# Reading nanobody substitutions against the toxin RelE

The target is the addiction module toxin RelE from Paenibacillus.

Target sequence: MFKVIVYEDDQGYSPFEKFYNELDEKARTDKSARGLIKKLNYCIGILSEGGTRAGEKFTKHIQGKLWELRPDDHRVFFFLWNGNHIVLLHSFRKETKKTPKAEIEKAQRELEDWVSRHGH

Starting nanobody, numbered sequentially along the chain: EVQLVESGGGLVQAGGSLRLSCAASGFTSSFYEAGWYRQAPGKQRVVVASIFLKNLPLYPDSVKGRFTISRDNAKNTVYLQMNSLKPEDTAVYYCAKGRSKNPEEEFHWGQGTQVTVSS

The predicted pose of the binder on its target:
């Protein structure tokens, strides 16, 4: 089973933590937010068990070490690190067929920042 | 300072149920990983339930459907409900807590509570 880690920049800010906490708070009163939290939790659980071997339904390779997790209409960027770790980077809502280049570049920068501070 | 205290272990017949509690102090973060682990004599300590982030429970197949992890943030307490217990569930059960954002930070462990399931 992979250890799930949430990316944090050198100032202690985590984009994924902010997203998740806001979504969890919204889920108290909003049915759509409750559904997304359940799907996100399910997908992260599958990822924790199988890593990138979870299959195309749940994950997609983007470039280099960068992957995306696919809960409903959201995408969560992640990469495998230190053999048995999954680092969750950030999430965005997909409004088009293609993952926007700006989101990929942001995720790549987050990955490189993590590695520069924690090693490969 | 972080302290973890398990309770609720004991002797139970096969097919029975137990509820374990883990009271924590010194943890102030709402964004943490917590779990229950067990160690049978002569074996390695293995995970039996985890809760990631705020509410992401994970179970290995050996206990899936029988064990349920939950938490009460107001009491800073983590629970393990164990149903349909089997003799192979006999072990010392440990509570553990850590942070999901620091890969170098080690988990904090409780002292353990014995669970014995007789046939």
């Amino acid at each position: 089973m992979f250890k799930v880690i949430v990316y944090e920049d050198d100032q202690g800010y985590s984009p994924f933590e902010k997203f998740y906490n806001e979504l969890d708070e919204k889920a108290r009163t909003d049915k759509s937010a409750r559904g997304l939290i359940k799907k996100l939790n399910y997908c992260i659980g599958i990822l924790s068990e199988g890593g990138t071997r979870a299959g195309e339904k749940f994950t997609k390779h983007i470039q280099g070490k960068l992957w995306e997790l696919r809960p409903d209409d959201h995408r969560v960027f992640f990469f495998l690190w230190n053999g048995n770790h999954i680092v969750l980077l950030h999430s965005f809502r997909k409004e088009t067929k293609k993952t926007p280049k700006a989101e990929i570049e942001k995720a790549q920068r987050e990955l490189e920042d993590w590695v520069s501070r924690h090693g490969h | 300072e972080v302290q973890l205290v398990e309770s609720g272990g004991g002797l139970v017949q096969a097919g029975g149920s137990l509820r374990l509690s883990c009271a924590a102090s010194g943890f102030t973060s709402s964004f943490y990983e917590a779990g229950w682990y067990r160690q049978a004599p002569g074996k390695q300590r293995v995970v039996v339930a985890s809760i990631f982030l705020k509410n992401l429970p994970l179970y290995p197949d050996s206990v899936k459907g029988r064990f349920t992890i939950s938490r009460d943030n107001a009491k800073n307490t983590v629970y393990l409900q164990m149903n349909s217990l089997k003799p192979e569930d006999t072990a010392v059960y440990y509570c553990a807590k850590g942070r999901s954002k620091n890969p170098e930070e080690e988990f904090h462990w409780g002292q353990g509570t014995q669970v014995t399931v007789s046939s």

Every structure and binding outcome here is computed, and none is measured.

## 1. Phe52Arg

The starting binder is the first reference, and its CDR2 residue Phe52 only grazes target Val4. If the Phe52Arg mutant were made, would it lose grip on RelE?

Prediction: Yes, its grip would loosen. The mutant has no reliable placement on the target, so its contacts cannot be read. A charged side chain probably suits the nonpolar valine poorly.

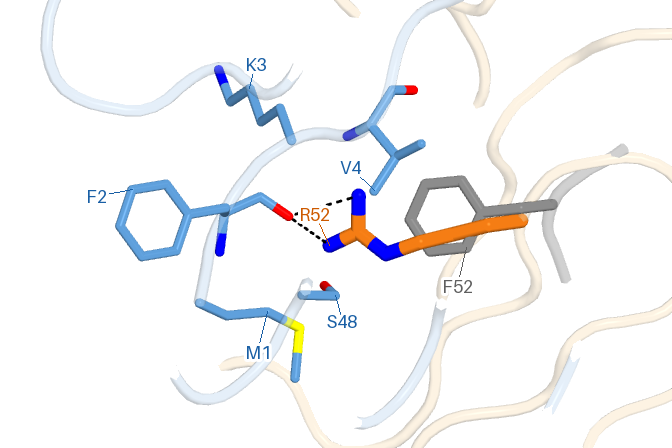
Phe52Arg beside target Met1, Lys3 and Val4, with the old side chain gray, the new one orange and target residues blue. Only one of the repeated predictions is pictured each time, with dashes for its possible hydrogen bonds; a bond that most other predictions lack is treated as absent in the text.

## 2. Phe52Thr

Would Phe52Thr, which trades the same ring near target Val4 for a small polar side chain, change how the nanobody binds?

Prediction: No, it would bind essentially as before. Thr52 rests against target Val4 and Ile5 and hydrogen-bonds to the Val4 backbone, while binder Phe31 leaves target Glu17. The added contacts bring no net gain, and the reference stays.

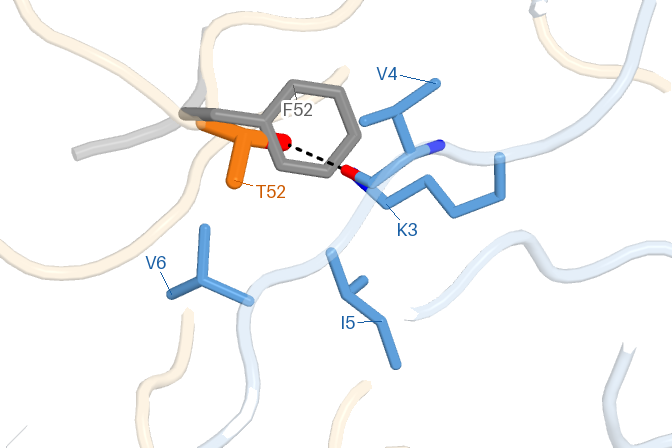
Phe52Thr near target Val4 and Ile5, with the old binder laid onto the new pose.

## 3. Lys101Arg

In CDR3, binder Lys101 forms salt bridges with target Glu8 and Glu17. Is Lys101Arg beneficial, detrimental or neutral?

Prediction: Neutral. Arg101 keeps both bridges and also touches target Val6. One long positive side chain seems to stand in for the other, and the reference keeps lysine.

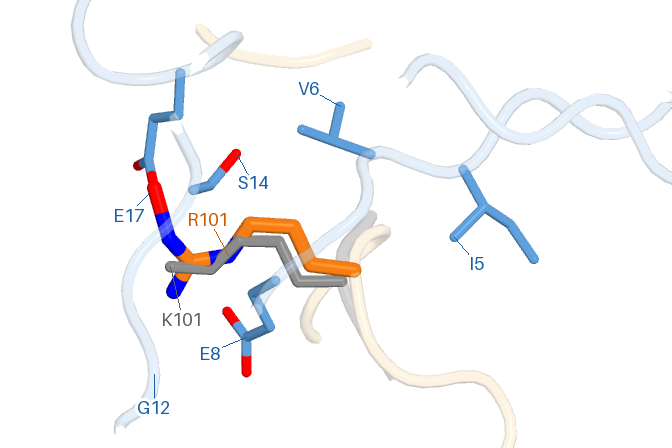
Lys101Arg with target Val6, Glu8 and Glu17.

## 4. Phe52Ile

Binder Phe52 still makes only glancing contact with Val4, on a target strand. Would the Phe52Ile mutant lose grip?

Prediction: No, its grip would tighten greatly, and it becomes the reference. Ile52 settles against Val4. Binder Leu53 also gains target Val6 and Glu17, and binder Val47 reaches target Met1. A nonpolar side chain smaller than phenylalanine may let the whole loop seat better.

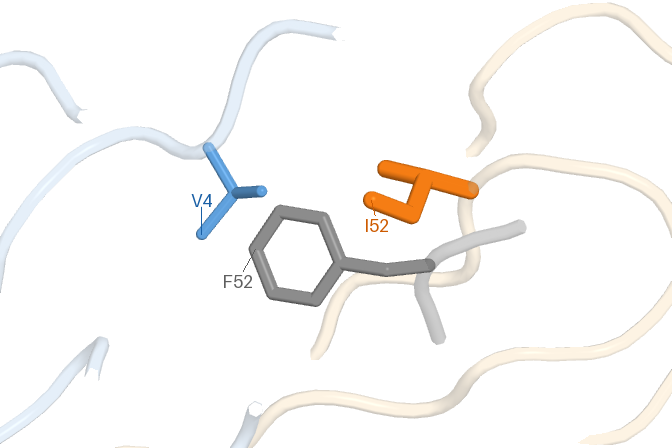
Phe52Ile next to target Val4.

## 5. Leu58Phe

Binder Leu58, in CDR2, lies against target Val4 and Ile44, spanning a strand and a helix. Would Leu58Phe bind any differently from the reference?

Prediction: Yes, far more weakly. No dependable complex emerges, and leucine stays. The rigid ring may be too broad for the space that leucine fills.

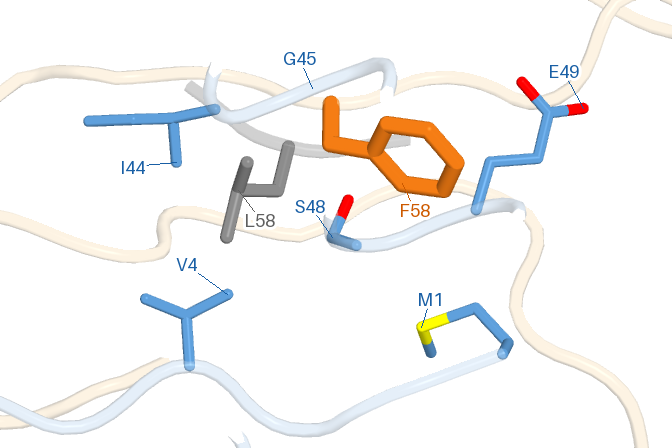
Leu58Phe among target Met1, Val4, Ile44 and Ser48.

## 6. Lys54Arg

Binder Lys54, also in CDR2, touches target Asp24, pairs with Glu25, makes a backbone hydrogen bond to Asn21 and sits near the positive Arg28. Which label fits Lys54Arg: beneficial, detrimental or neutral?

Prediction: Neutral, so lysine remains. Arg54 forms salt bridges with both target Asp24 and Glu25, but lacks the Asn21 bond and is still close to Arg28. The gain and loss may cancel.

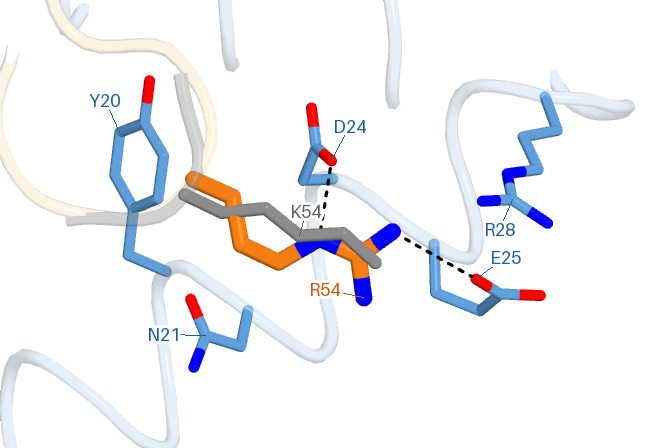
Lys54Arg with target Asn21, Asp24, Glu25 and Arg28.

## 7. Ile52Leu

Binder Ile52 sits against target Val4. If Ile52Leu moved its branch one carbon outward, would the nanobody lose grip?

Prediction: No, its grip would stay about the same. Leu52 still meets Val4, although binder Val47 loses target Met1. Either aliphatic shape appears to serve, and Ile52 is carried forward.

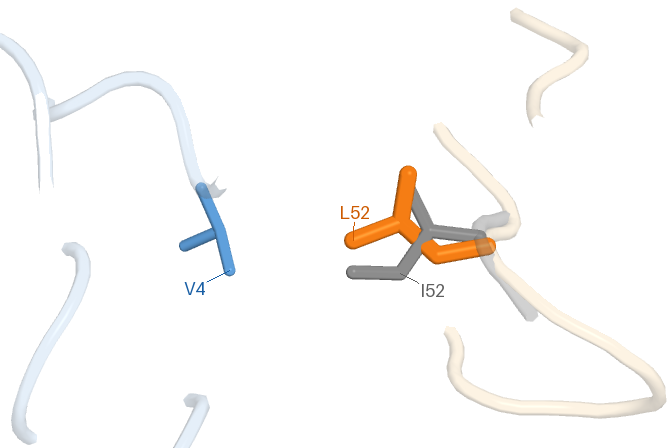
Ile52Leu beside target Val4.

## 8. Asn55Trp

In the reference, CDR2 residue Asn55 makes a backbone hydrogen bond to target Tyr20. Would Asn55Trp alter binding?

Prediction: Yes, binding would weaken, so the substitution is dropped. Trp55 hydrogen-bonds to target Asp24 instead. Binder Leu53 loses target Val6 and Glu17, while binder Phe31 picks up both, along with Tyr20. The bulky ring may unseat CDR2 at a cost that these new contacts do not repay.

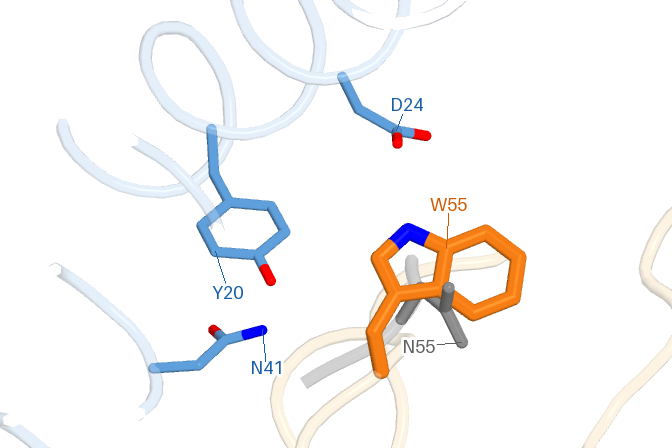
Asn55Trp near target Tyr20, Asp24 and Asn41.

## 9. Lys101Gly

Binder Lys101 touches target Val6 and holds salt bridges to Glu8 and Glu17. Is removing its side chain with Lys101Gly beneficial, detrimental or neutral?

Prediction: Beneficial, and this mutant becomes the reference. Gly101 gives up both bridges and merely skims the target, while binder Glu104 gains a hydrogen bond to target His118. Salt bridges often repay little of the cost of shedding water, and glycine may let CDR3 adopt a more comfortable shape.

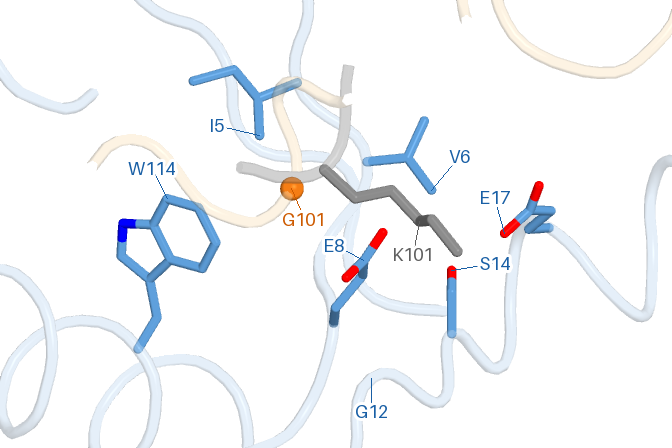
Lys101Gly with target Val6, Glu8, Glu17 and Trp114.

## 10. Asn55Ser

Binder Asn55 now only brushes target Tyr20, Asp24 and Asn41. Would the Asn55Ser mutant hold RelE less firmly?

Prediction: No, its hold would be much the same, and asparagine stays. Ser55 hydrogen-bonds to target Tyr20 and Asp24 and makes a backbone bond to Asn41, while binder Leu58 loses target Ile44. The new bonds may do little more than replace bonds to water.

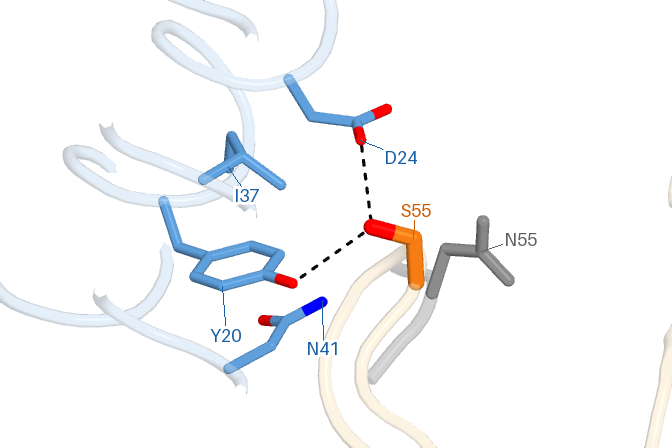
Asn55Ser among target Tyr20, Asp24 and Asn41.

## 11. Gly101Tyr

Binder Gly101 lies just within reach of target Ile5, Val6, Glu8, Trp114 and His118. Would Gly101Tyr bind differently from the reference?

Prediction: Yes, more weakly, so glycine is kept. Tyr101 lies against target Val6, Glu8 and Glu17 and hydrogen-bonds to Glu17. These contacts do not explain the decline, which may reflect the loss of glycine's backbone freedom.

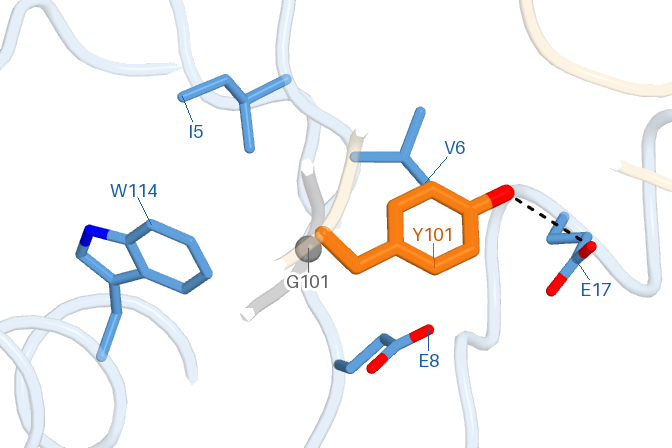
Gly101Tyr beside target Val6, Glu8 and Glu17.

## 12. Asn102Ile

The next CDR3 residue, Asn102, has only faint contact with target Glu8. Is Asn102Ile beneficial, detrimental or neutral?

Prediction: Beneficial, and it joins the reference. Ile102 only grazes target Ile5 and Trp114, so its own contacts explain little. Elsewhere, binder Val47 gains target Met1 and Lys3, and binder Leu58 gains Met1, while losses include the salt bridge from binder Lys64 to target Glu49 and the bond from binder Glu104 to target His118. Closer seating on the target's N-terminus may be the benefit.

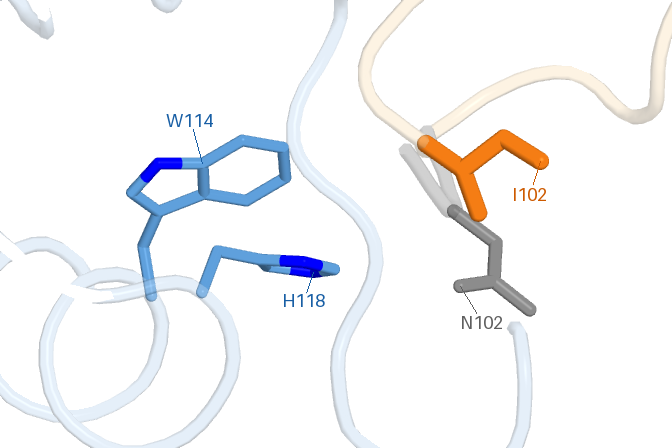
Asn102Ile near target Trp114 and His118.

## 13. Gly101Arg

With Ile102 beside it, binder Gly101 still skims target Glu8 and its surroundings. If Gly101Arg were made, would the nanobody lose grip?

Prediction: Yes, its grip would loosen sharply, and glycine stays. Arg101 forms a salt bridge with Glu8, but binder Val47 loses target Lys3 and binder Leu58 loses target Met1. Arginine matched lysine earlier, but here it competes with glycine, and its bulk may disturb the N-terminal contacts.

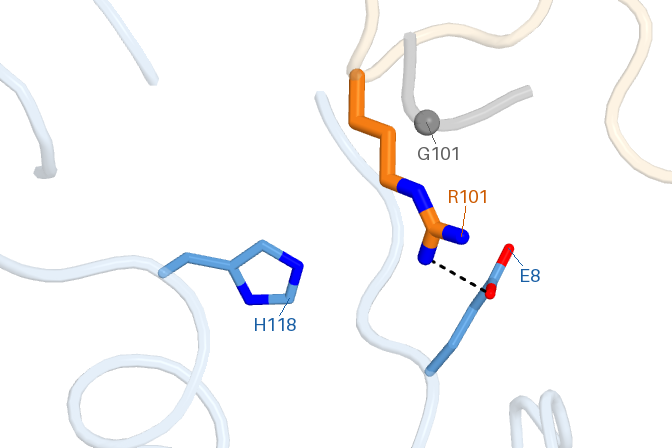
Gly101Arg near target Glu8 and His118, with the old binder laid onto the new pose.

## 14. Leu58His

Binder Leu58 now nestles among target Met1, Val4 and Ile44. Would Leu58His leave the nanobody binding any differently?

Prediction: Yes, far more weakly. The mutant cannot be placed with confidence and is set aside. A polar ring is probably a poor partner for three nonpolar side chains.

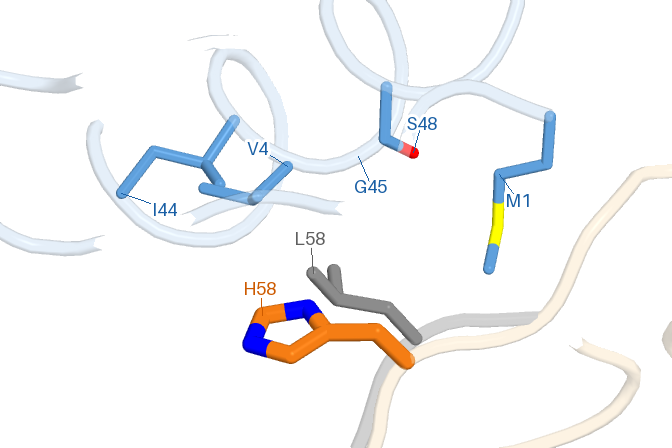
Leu58His near target Met1, Val4 and Ile44, with the mutant laid onto the earlier design's pose.

## 15. Leu53Tyr

In CDR2, binder Leu53 fits against target Val6 and the helix residues Phe16, Glu17 and Tyr20. Which label suits Leu53Tyr: beneficial, detrimental or neutral?

Prediction: Strongly detrimental, so leucine remains. There is no trustworthy bound structure to inspect, but tyrosine's longer ring and hydroxyl may overfill this largely nonpolar site.

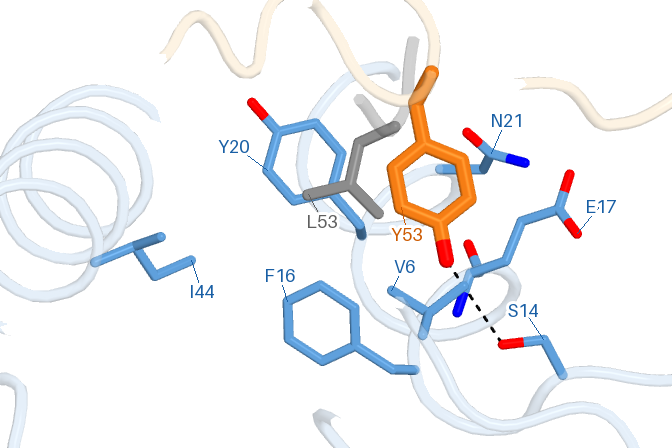
Leu53Tyr among target Val6, Phe16, Glu17 and Tyr20.

## 16. Leu58Tyr

Leu58Tyr replaces the binder leucine that contacts target Met1, Val4 and Ile44. Would this mutant lose grip?

Prediction: Yes, its grip would be much looser, and the reference stands. The binder shifts, with Tyr58 lying along target Met1, Phe2 and Lys3, away from Val4 and Ile44. CDR3 gains polar contacts, but binder Val47 loses target Met1 and Lys3, and binder Leu53 loses target Val6. As with phenylalanine and histidine, a ring seems not to fit.

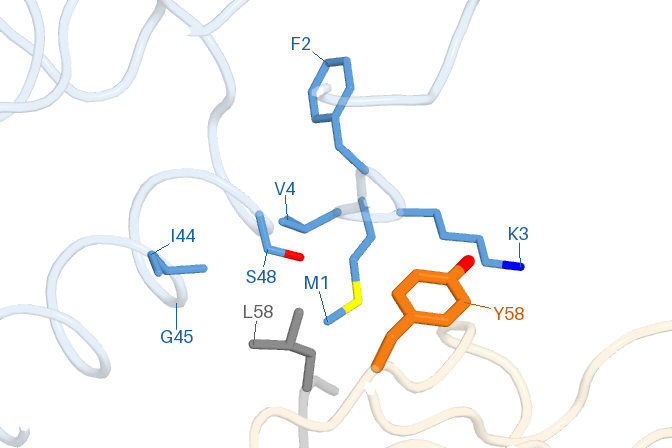
Leu58Tyr with target Met1, Phe2, Lys3, Val4 and Ile44.

## 17. Leu53Ile

Binder Leu53 touches target Val6, Phe16, Glu17 and Tyr20. Would Leu53Ile, a swap between isomers, make any difference to binding?

Prediction: Yes, binding would be weaker, and leucine is retained. Ile53 keeps the other contacts but misses target Glu17, and binder Val47 loses target Lys3. With size unchanged, the position of the branch is the likely cause.

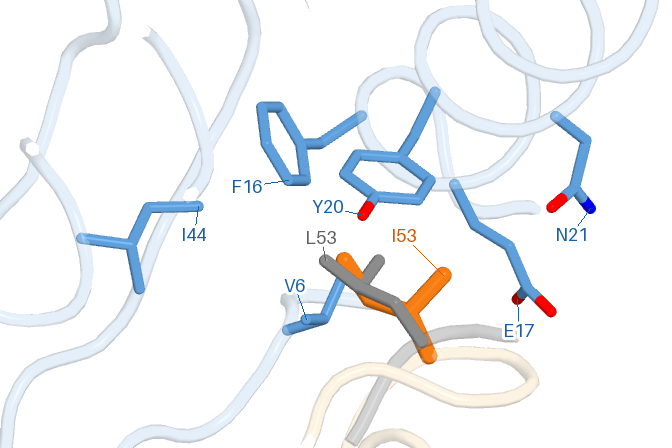
Leu53Ile beside target Val6, Phe16, Glu17 and Tyr20.

## 18. Ser100Tyr

Binder Ser100, in CDR3, scarcely reaches target Glu8. Is Ser100Tyr beneficial, detrimental or neutral?

Prediction: Detrimental, so serine stays. Tyr100 only brushes target Glu8 and Glu17, and the contacts offer no clear cause. The loop may pay for bulk that finds nowhere to settle.

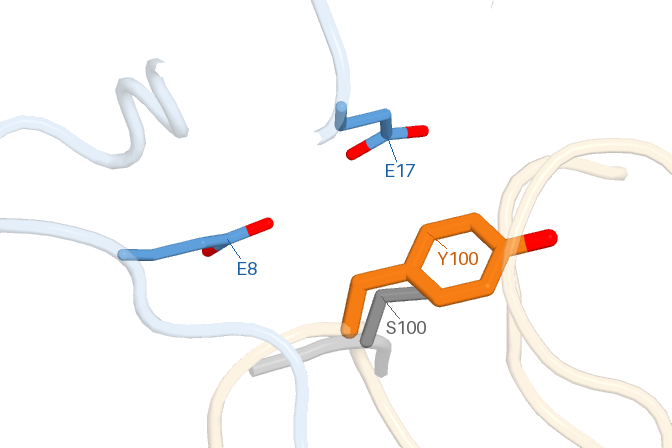
Ser100Tyr near target Glu8 and Glu17.

## 19. Leu56Ile

Binder Leu56, in CDR2, leans on Asn41 and Ile44 of a target helix. If Leu56Ile were made, would the nanobody lose grip?

Prediction: Yes, its grip would loosen greatly, and leucine is kept. Ile56 touches target Tyr20 and Asn41 but leaves Ile44. Binder Asp61 loses its contacts with target Glu49, although binder Lys64 regains a salt bridge there. Branching nearer the backbone may keep the side chain from reaching Ile44.

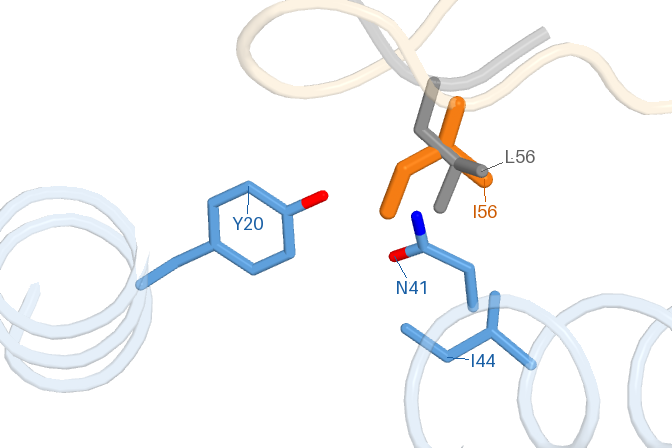
Leu56Ile with target Tyr20, Asn41 and Ile44.

## What RelE asks of a binder

The best design in the series is Phe52Ile + Lys101Gly + Asn102Ile. It is predicted to bind far better than the start, with a confidently modelled interface.

Final sequence: EVQLVESGGGLVQAGGSLRLSCAASGFTSSFYEAGWYRQAPGKQRVVVASIILKNLPLYPDSVKGRFTISRDNAKNTVYLQMNSLKPEDTAVYYCAKGRSGIPEEEFHWGQGTQVTVSS

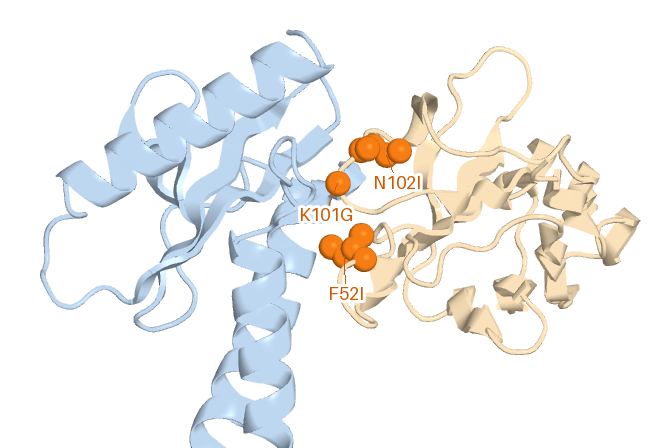
The whole final complex, with the target pale blue, the binder pale orange and the side chains that differ from the start as orange spheres.

The predictions favor an aliphatic CDR2 face. Binder Ile52 covers target Val4; binder Leu53 meets target Val6, Phe16, Glu17 and Tyr20; binder Leu56 rests on target Asn41 and Ile44; and binder Leu58 joins target Met1, Val4 and Ile44. Position 52 accepts isoleucine or leucine. At 53, 56 and 58, leucine outranks every alternative tried, including isoleucine at 53 and 56.

In CDR3, the predictions favor serine over tyrosine at 100, glycine at 101 and isoleucine over asparagine at 102, although all three touch the target only lightly. Next to them, binder Pro103 lies against target Trp81, Trp114 and His118. Binder Tyr37, Val47 and Pro60 cover the target's N-terminus, and binder Glu33 and Arg99 form salt bridges with target Lys3 and Glu8, respectively. No substitution tests these supporting residues, so their individual worth is unknown.

The predictions disfavor rings at binder positions 53 and 58, arginine at 52, and bulky side chains at 55, 100 and 101. Extra salt bridges or hydrogen bonds at 54 and 55 bring no computed gain. Overall, they favor closely fitted nonpolar side chains in CDR2, with a glycine in CDR3 that may give that loop room to settle.